Mutating a minibinder against a HicB-like antitoxin

The surface this binder covers is a largely hydrophobic stretch of strands, with exposed backbone along one edge and helices on either side. It belongs to a HicB-like antitoxin domain-containing protein from Desulfovibrionaceae. All structures here are computed, and each outcome reflects how a prediction model scores the interface, with nothing measured.

Target: MKRPYPAILHTDDGTSYGVTIPDLPGCFTSGDTLDQALAAVQEAVEACLFDAGEAPQASPATDVLGMAEAEGGLLAFVEVDLSFLDQNLG

Starting binder: GPPPPPLNPADPEEYKEAIAKMSPKQLAQQYKMIKSLLAKPSKGSKRFLATLKKDEELQELFKDVLNQ

In silico complex, binder last:
């Protein structure tokens, strides 16, 4: 099952990129390119939710805009594969 | 490993609602970032940019950067 989460893309100089998912505390990635930062997202989510048992609901994007993580970044969404959690529910 | 997840405005109506609530400073940052993505298209940004161009209201909101 895939769920879209609001995400904030940052780039300070166009030569490095960060992706943050504010609804998933501690879930952020970086890379020299956008695709490198995005490629790390799924592993970061699985590590962030390793012991959670469930994933938080996605916040409305308007709530995310009020968060500090959104400052200076691009608001977008990333689809996160949550099937690793659903296997535990049977 | 697996292919990177694409950026997208998962629901154009939700994205437009967020844009409408942005401060002028936040909106300017959205424009700047979108211009940067257009200058260096990638697999991860392609769906996001295509959605901006297909939705009439989003295309109109960002026309100055989408048209270059």

The 68-residue binder has a proline-rich opening loop and three helices. The loop runs past target Leu38 and Phe77, the first helix lies against Ala61 and Leu75, the second crosses Leu9 and Leu74, and the third reaches Asp35 and Ala76. Mutations are always in the binder, and each mutant is built on and compared with the running best, initially the starting design.

The mutant with Ile34Phe and Phe48Val ranks far worse. Both original side chains pack against target Leu74, and Phe48 also against Ala76. The mutant has no reliable modelled pose, but enlarging one residue while shrinking the other plausibly spoils their shared fit.

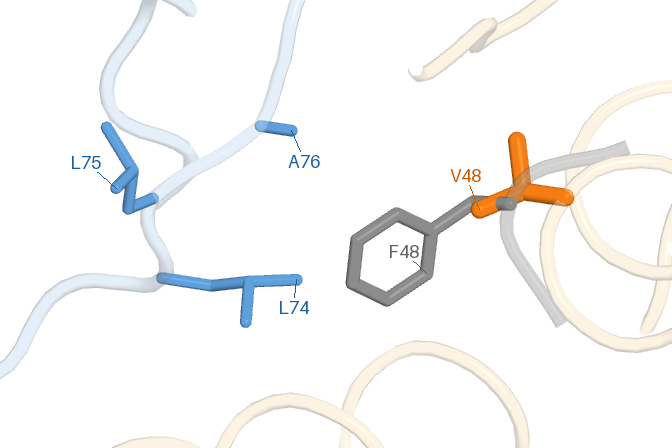
Phe48Val near target Leu74, Leu75 and Ala76, with the old side chain gray, the new one orange and target residues blue. Each close-up shows one of several predicted models, with close polar atoms joined by dashes; only those that persist from model to model count as bonds in the text.

Tyr15Lys with Phe48Arg is far inferior by the score. In the first helix, Tyr15 rests on target Leu75 and hydrogen bonds to its backbone. Both mutations put charges where aromatic rings cover nonpolar surface, a likely reason the model cannot place this binder with confidence.

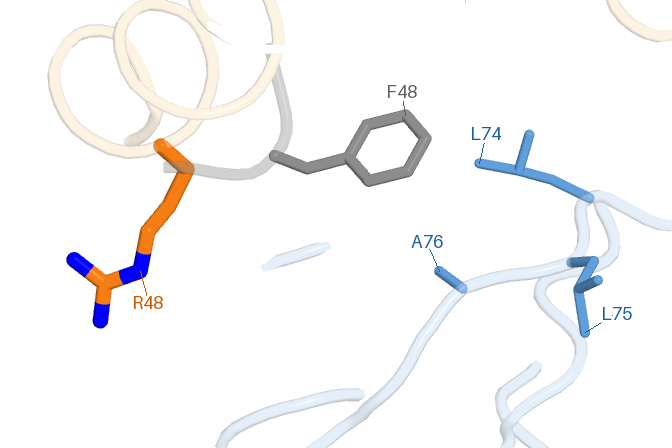
Phe48Arg, laid onto the earlier pose, beside target Leu74, Leu75 and Ala76.

Combining Glu14Leu and Gln30Trp gives a far worse rank. Binder Glu14 and Gln30 hydrogen bond to the target backbone at Ala61 and Leu75, respectively. Leucine has no polar group for this, and tryptophan may be too bulky, though no dependable pose emerges to check either idea.

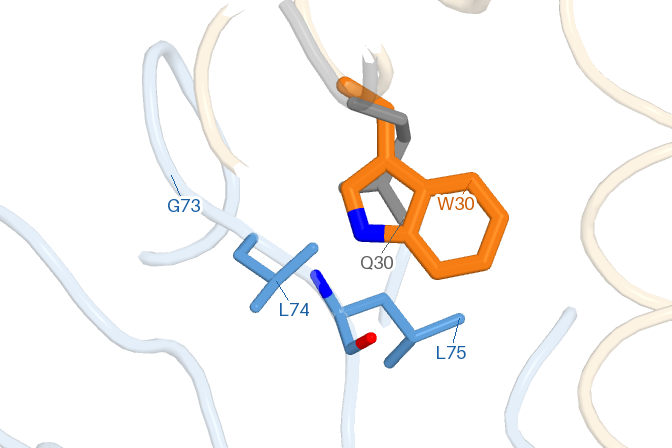
Gln30Trp, laid onto the earlier pose, beside target Gly73, Leu74 and Leu75.

Pro5Met with Gln29Asp ranks better and becomes the running best. Binder Pro5 only leans on target Leu38, whereas Met5 forms a backbone hydrogen bond with it and packs against Val41, Gln42, Val78 and Glu79. Unlike proline, methionine has a backbone NH and a long, flexible side chain. Asp29 stays against target Gly72 but loses glutamine's hydrogen bond, so position 5 is the likelier source of the gain.

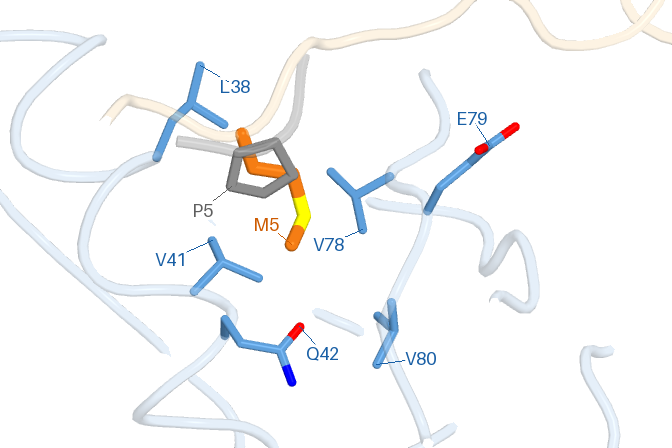
Pro5Met among target Leu38, Val41, Gln42, Val78 and Glu79.

Pro4Phe and Met5Val together rank about the same, and neither is kept. Val5 holds on to target Val41 and Val78 but loses methionine's other contacts. Meanwhile Phe4 adds target Ala39 and binder Pro2 reaches Gln42, so gains may offset losses.

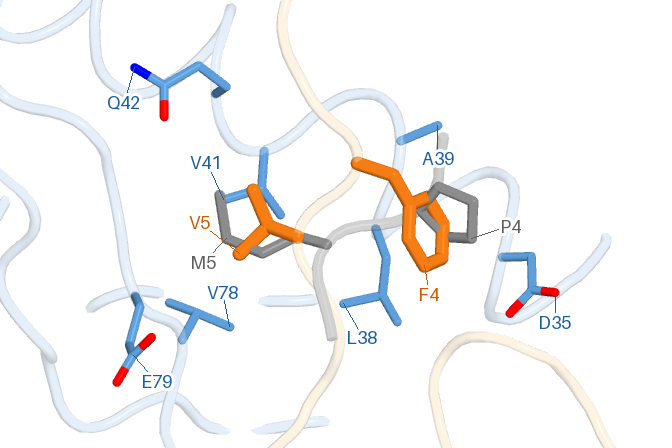
Met5Val and Pro4Phe near target Asp35, Leu38, Ala39, Val41 and Val78.

With Lys32Arg and Met33Ile, the design is superior by the score, and both carry forward. In the second helix, Lys32 has no stable contact, while Arg32 hydrogen bonds to the backbone of target Gly72. Ile33 keeps methionine's packing on target Leu9, Thr11 and Leu74, exchanging His10 for Gly73. The new bond or the stiffer, branched side chain could each help.

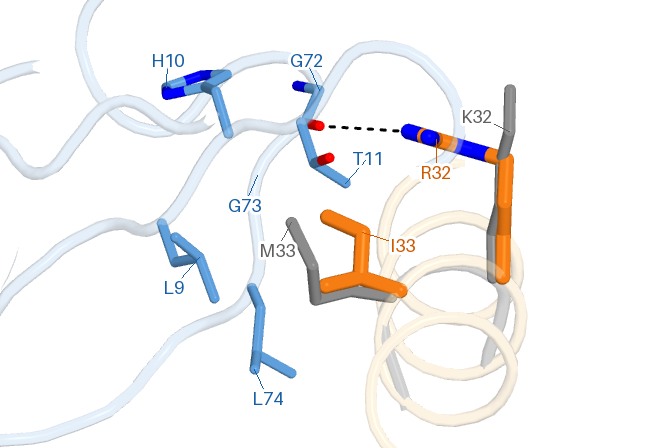
Met33Ile and Lys32Arg beside target Leu9, Thr11, Gly72, Gly73 and Leu74.

Asn8Asp plus Pro9Arg leaves the rank essentially unchanged and is set aside. Binder position 8 bonds to target Phe77 backbone to backbone, which aspartate does equally well. Position 9 only grazes Phe77 with either side chain.

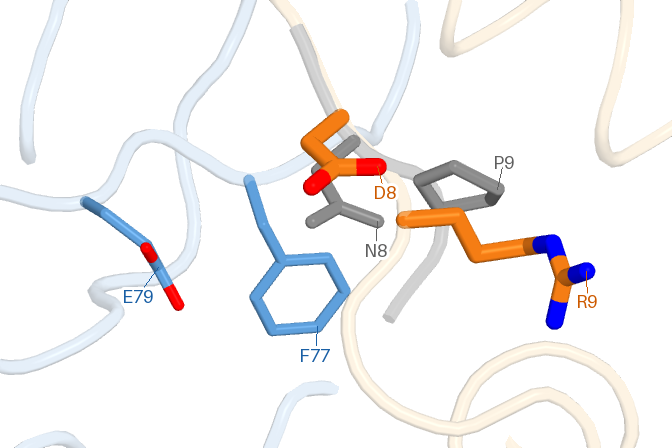
Asn8Asp and Pro9Arg near target Phe77 and Glu79.

A mutant carrying Tyr15Leu, Ile34Gln and Leu37Ala ranks far worse, with no trustworthy pose. It removes the ring on target Leu75, puts a polar group by Leu74 and shortens the side chain on Leu9. Any of these could undermine the hydrophobic center.

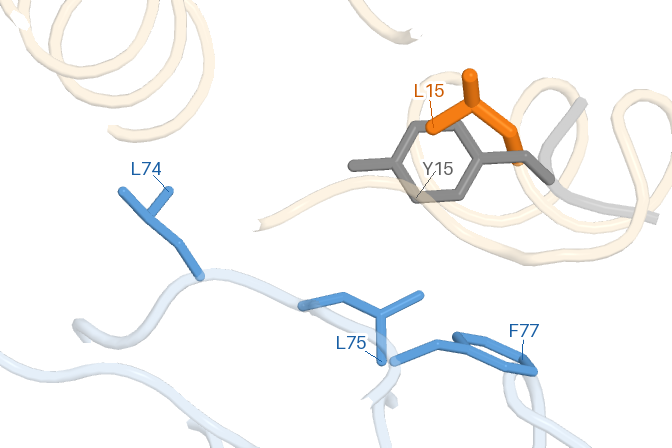
Tyr15Leu beside target Leu74, Leu75 and Phe77.

By the score, Ala10Asp with Leu37Arg is far inferior. Binder Ala10 lies against target Phe77, and Leu37 against Leu9. The model finds no convincing pose, perhaps because charged groups would have to shed water to occupy these nonpolar sites.

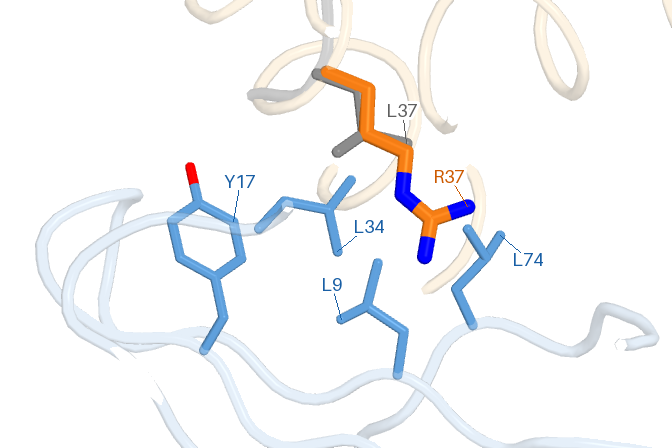
Leu37Arg, laid onto the earlier pose, near target Leu9, Tyr17, Leu34 and Leu74.

Tyr15Phe and Ser36Tyr score about level with the running best, which stays. Phe15 still covers target Leu75 but lacks the hydroxyl for the hydrogen bond. Tyr36 packs on target Thr11, Asp13 and Gly14, which serine merely brushes, yet the extra contact brings no net gain.

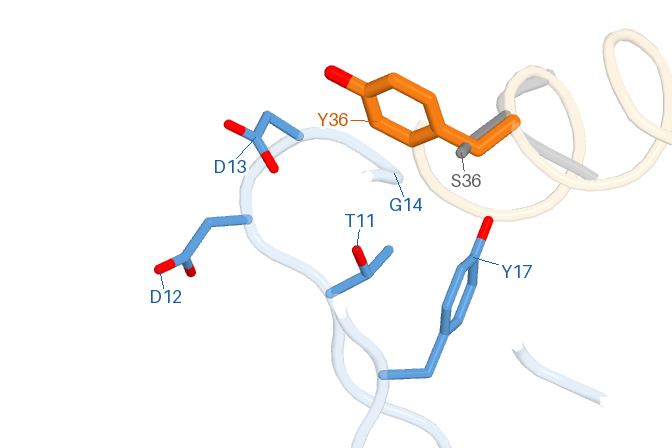
Ser36Tyr beside target Thr11, Asp13, Gly14 and Tyr17.

Pro4Phe with Phe48Tyr makes no clear difference to the rank and is not adopted. Tyr48 preserves the packing on target Leu74 and Ala76 and adds a hydrogen bond to the Leu75 backbone, suggesting that an aromatic ring suits this site. However, Phe4 loses steady contact, and binder Met5 loses its bond to target Leu38.

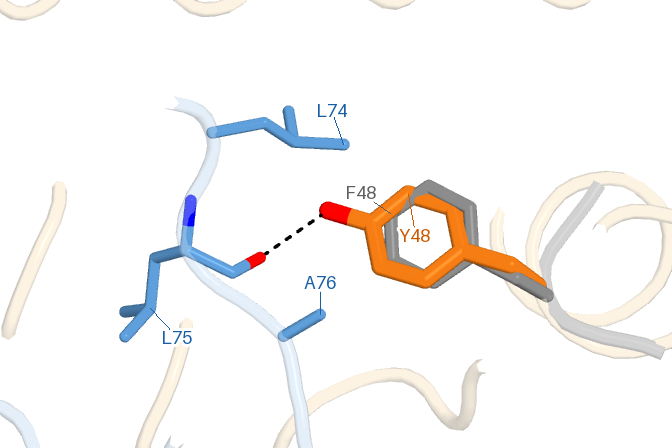
Phe48Tyr against target Leu74, Leu75 and Ala76.

The pairing of Asn8His and Lys43Ala ranks about the same, so the running best stands. His8 keeps the backbone bond and adds packing on target Phe77 and Glu79. Binder position 43 bonds to target Asp35 through its own backbone, so alanine can stand in for lysine.

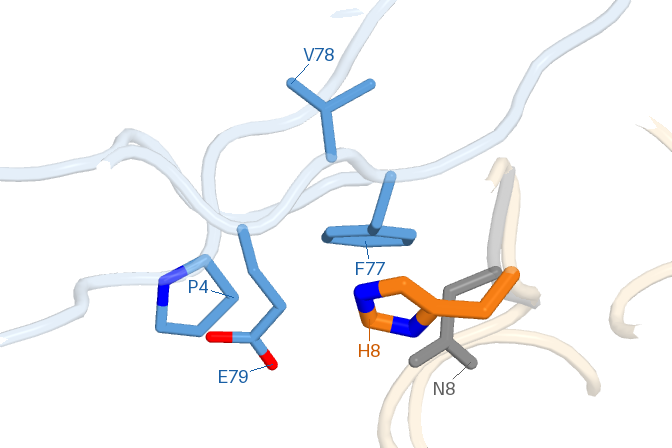
Asn8His near target Phe77, Val78 and Glu79.

For Asn8Gly with Tyr15Phe, the score hardly moves, and neither is retained. Even glycine maintains the backbone bond to target Phe77. Phe15 again packs on target Leu75 without a hydrogen bond, suggesting that the ring matters more than the hydroxyl.

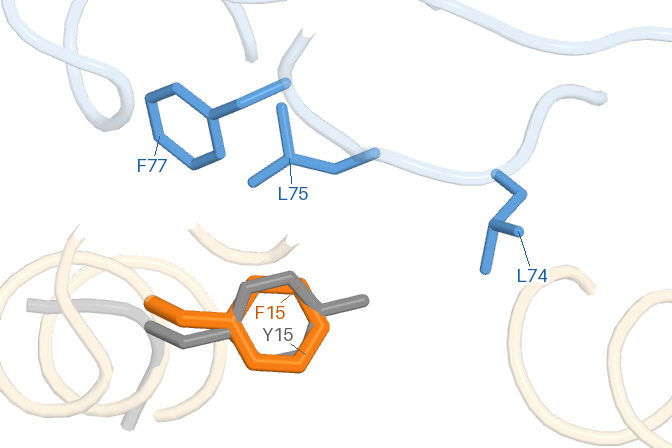
Tyr15Phe beside target Leu74, Leu75 and Phe77.

Ala10Arg with Ile33Leu ranks worse. Leu33 retains target Gly73 and Leu74 but loses Leu9 and Thr11, so moving a branch in the side chain appears to change its fit. Arg10 adds contact with the target's Pro4 but brings a charge beside Phe77, and may share the blame.

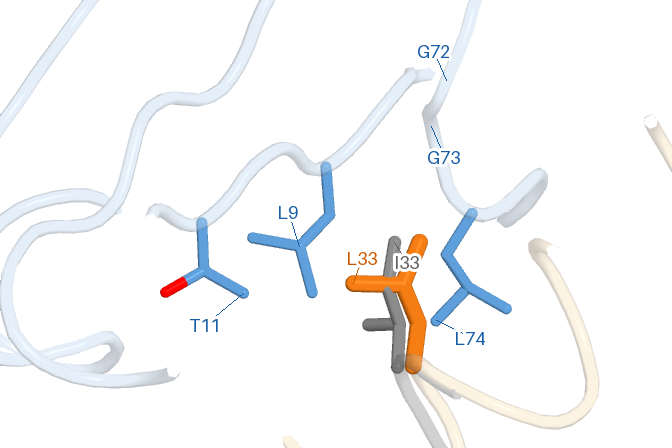
Ile33Leu near target Leu9, Thr11, Gly73 and Leu74.

Together, Ala10Phe, Ile34Phe and Ser42Glu are inferior by the score. Phe10 adds target Ala76, but Phe34 loses Leu74, and position 42 remains peripheral. Binder Leu37 and Lys43 gain contacts while Pro2 and Pro4 lose theirs, hinting that the larger rings shift the binder.

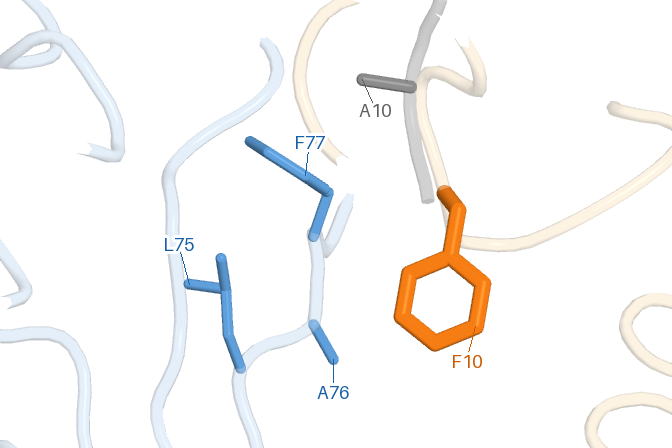
Ala10Phe beside target Leu75, Ala76 and Phe77.

The combination of Asn8Ser, Tyr31Ala and Lys40Arg ranks better and takes over as the running best. Ser8 keeps the backbone bond to target Phe77, and position 31 has no lasting target contact before or after. Arg40 packs on target Gly14, where lysine makes a hydrogen bond. These contacts do not explain the gain.

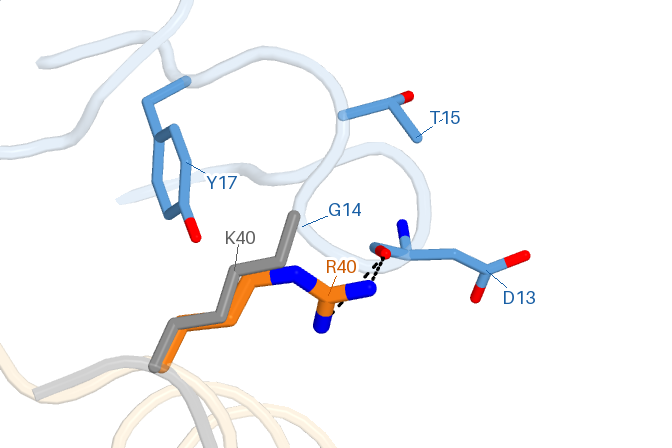
Lys40Arg near target Asp13, Gly14, Thr15 and Tyr17.

Ser8Tyr with Gln30Glu is inferior by the score. Tyr8 gains a hydrogen bond to target Glu79, but Glu30 loses glutamine's bond to the Gly73 backbone, plausibly because a carboxylate cannot donate one. Binder Tyr15 also loses its bond to target Leu75, and Ile34 its packing on Leu74.

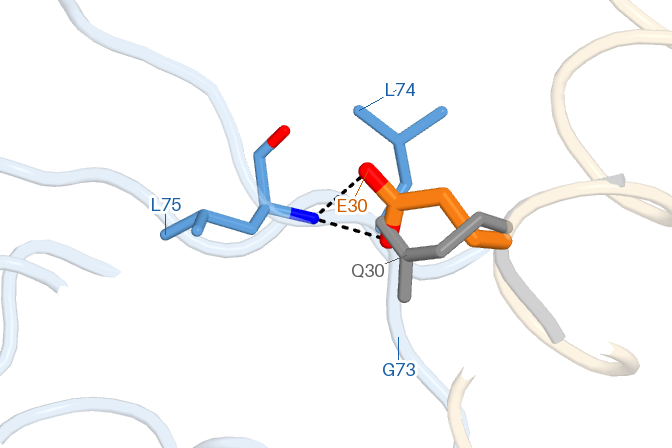
Gln30Glu beside target Gly73, Leu74 and Leu75.

Pro6Glu, Ser8Tyr and Glu17Ala yield a worse rank. Binder positions 6 and 17 hardly touch the target either way. Tyr8 spreads over target Phe77, Val78 and Glu79, but binder Pro2 and Pro4 lose their contacts, perhaps because the loop rearranges.

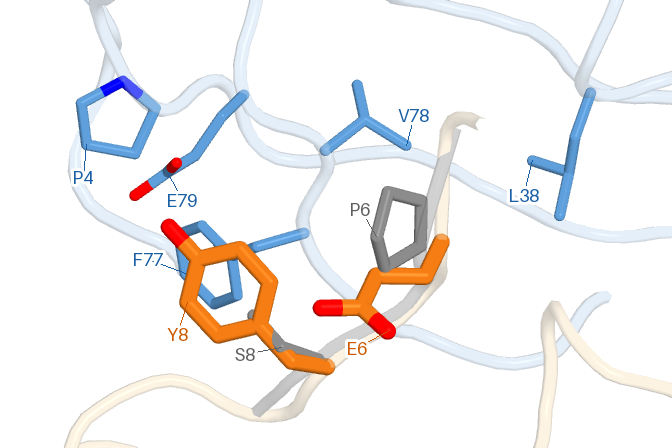
Ser8Tyr and Pro6Glu near target Leu38, Phe77, Val78 and Glu79.

The mutant with Ser8Tyr and Tyr15Phe ranks worse. Tyr8 adds packing on target Phe77 and Glu79, while Phe15 gives up the bond to Leu75. Since Phe15 appears in earlier mutants that hold their rank, and every Tyr8 mutant falls, Tyr8 is the likelier cause, though its contacts do not show why.

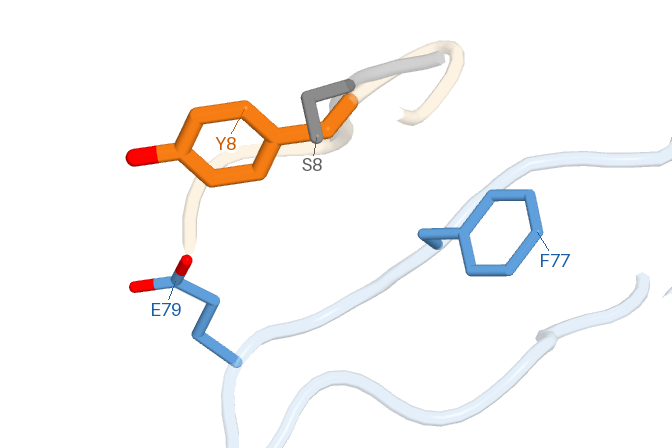
Ser8Tyr against target Phe77 and Glu79.

The overall best design carries Pro5Met, Asn8Ser, Gln29Asp, Tyr31Ala, Lys32Arg, Met33Ile and Lys40Arg. It ranks far better than the start and has a confidently predicted interface.

Final binder: GPPPMPLSPADPEEYKEAIAKMSPKQLADQARIIKSLLARPSKGSKRFLATLKKDEELQELFKDVLNQ

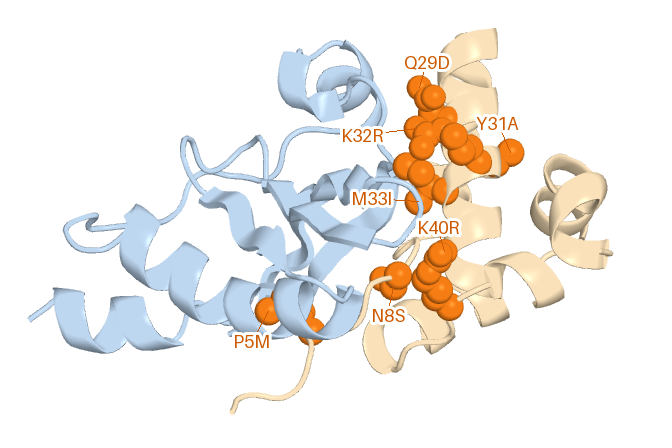
The final complex, with the target pale blue, the binder pale orange and side chains that differ from the start as orange spheres.

For this target, the predictions favor a hydrophobic center: binder Ile33, Ile34 and Leu37 over target Leu9 and Leu74, with aromatic rings at 15 and 48 against Leu75 and Ala76. Methionine at 5 extends the packing to target Val41 and Val78. Around these, they favor hydrogen bonds to the target's backbone from the Gln30 and Arg32 side chains and the main chain at 5 and 8. Position 8 accepts several side chains, and 10 fares best as alanine.

The predictions discourage charges at binder positions 10, 15, 37 and 48, replacing Gln30 or Ile34, leucine at 33 and tyrosine at 8. Every mutation here comes with others, so these preferences are inferences, but across the mutants, preserving the central fit appears to matter more than adding contacts at the edge.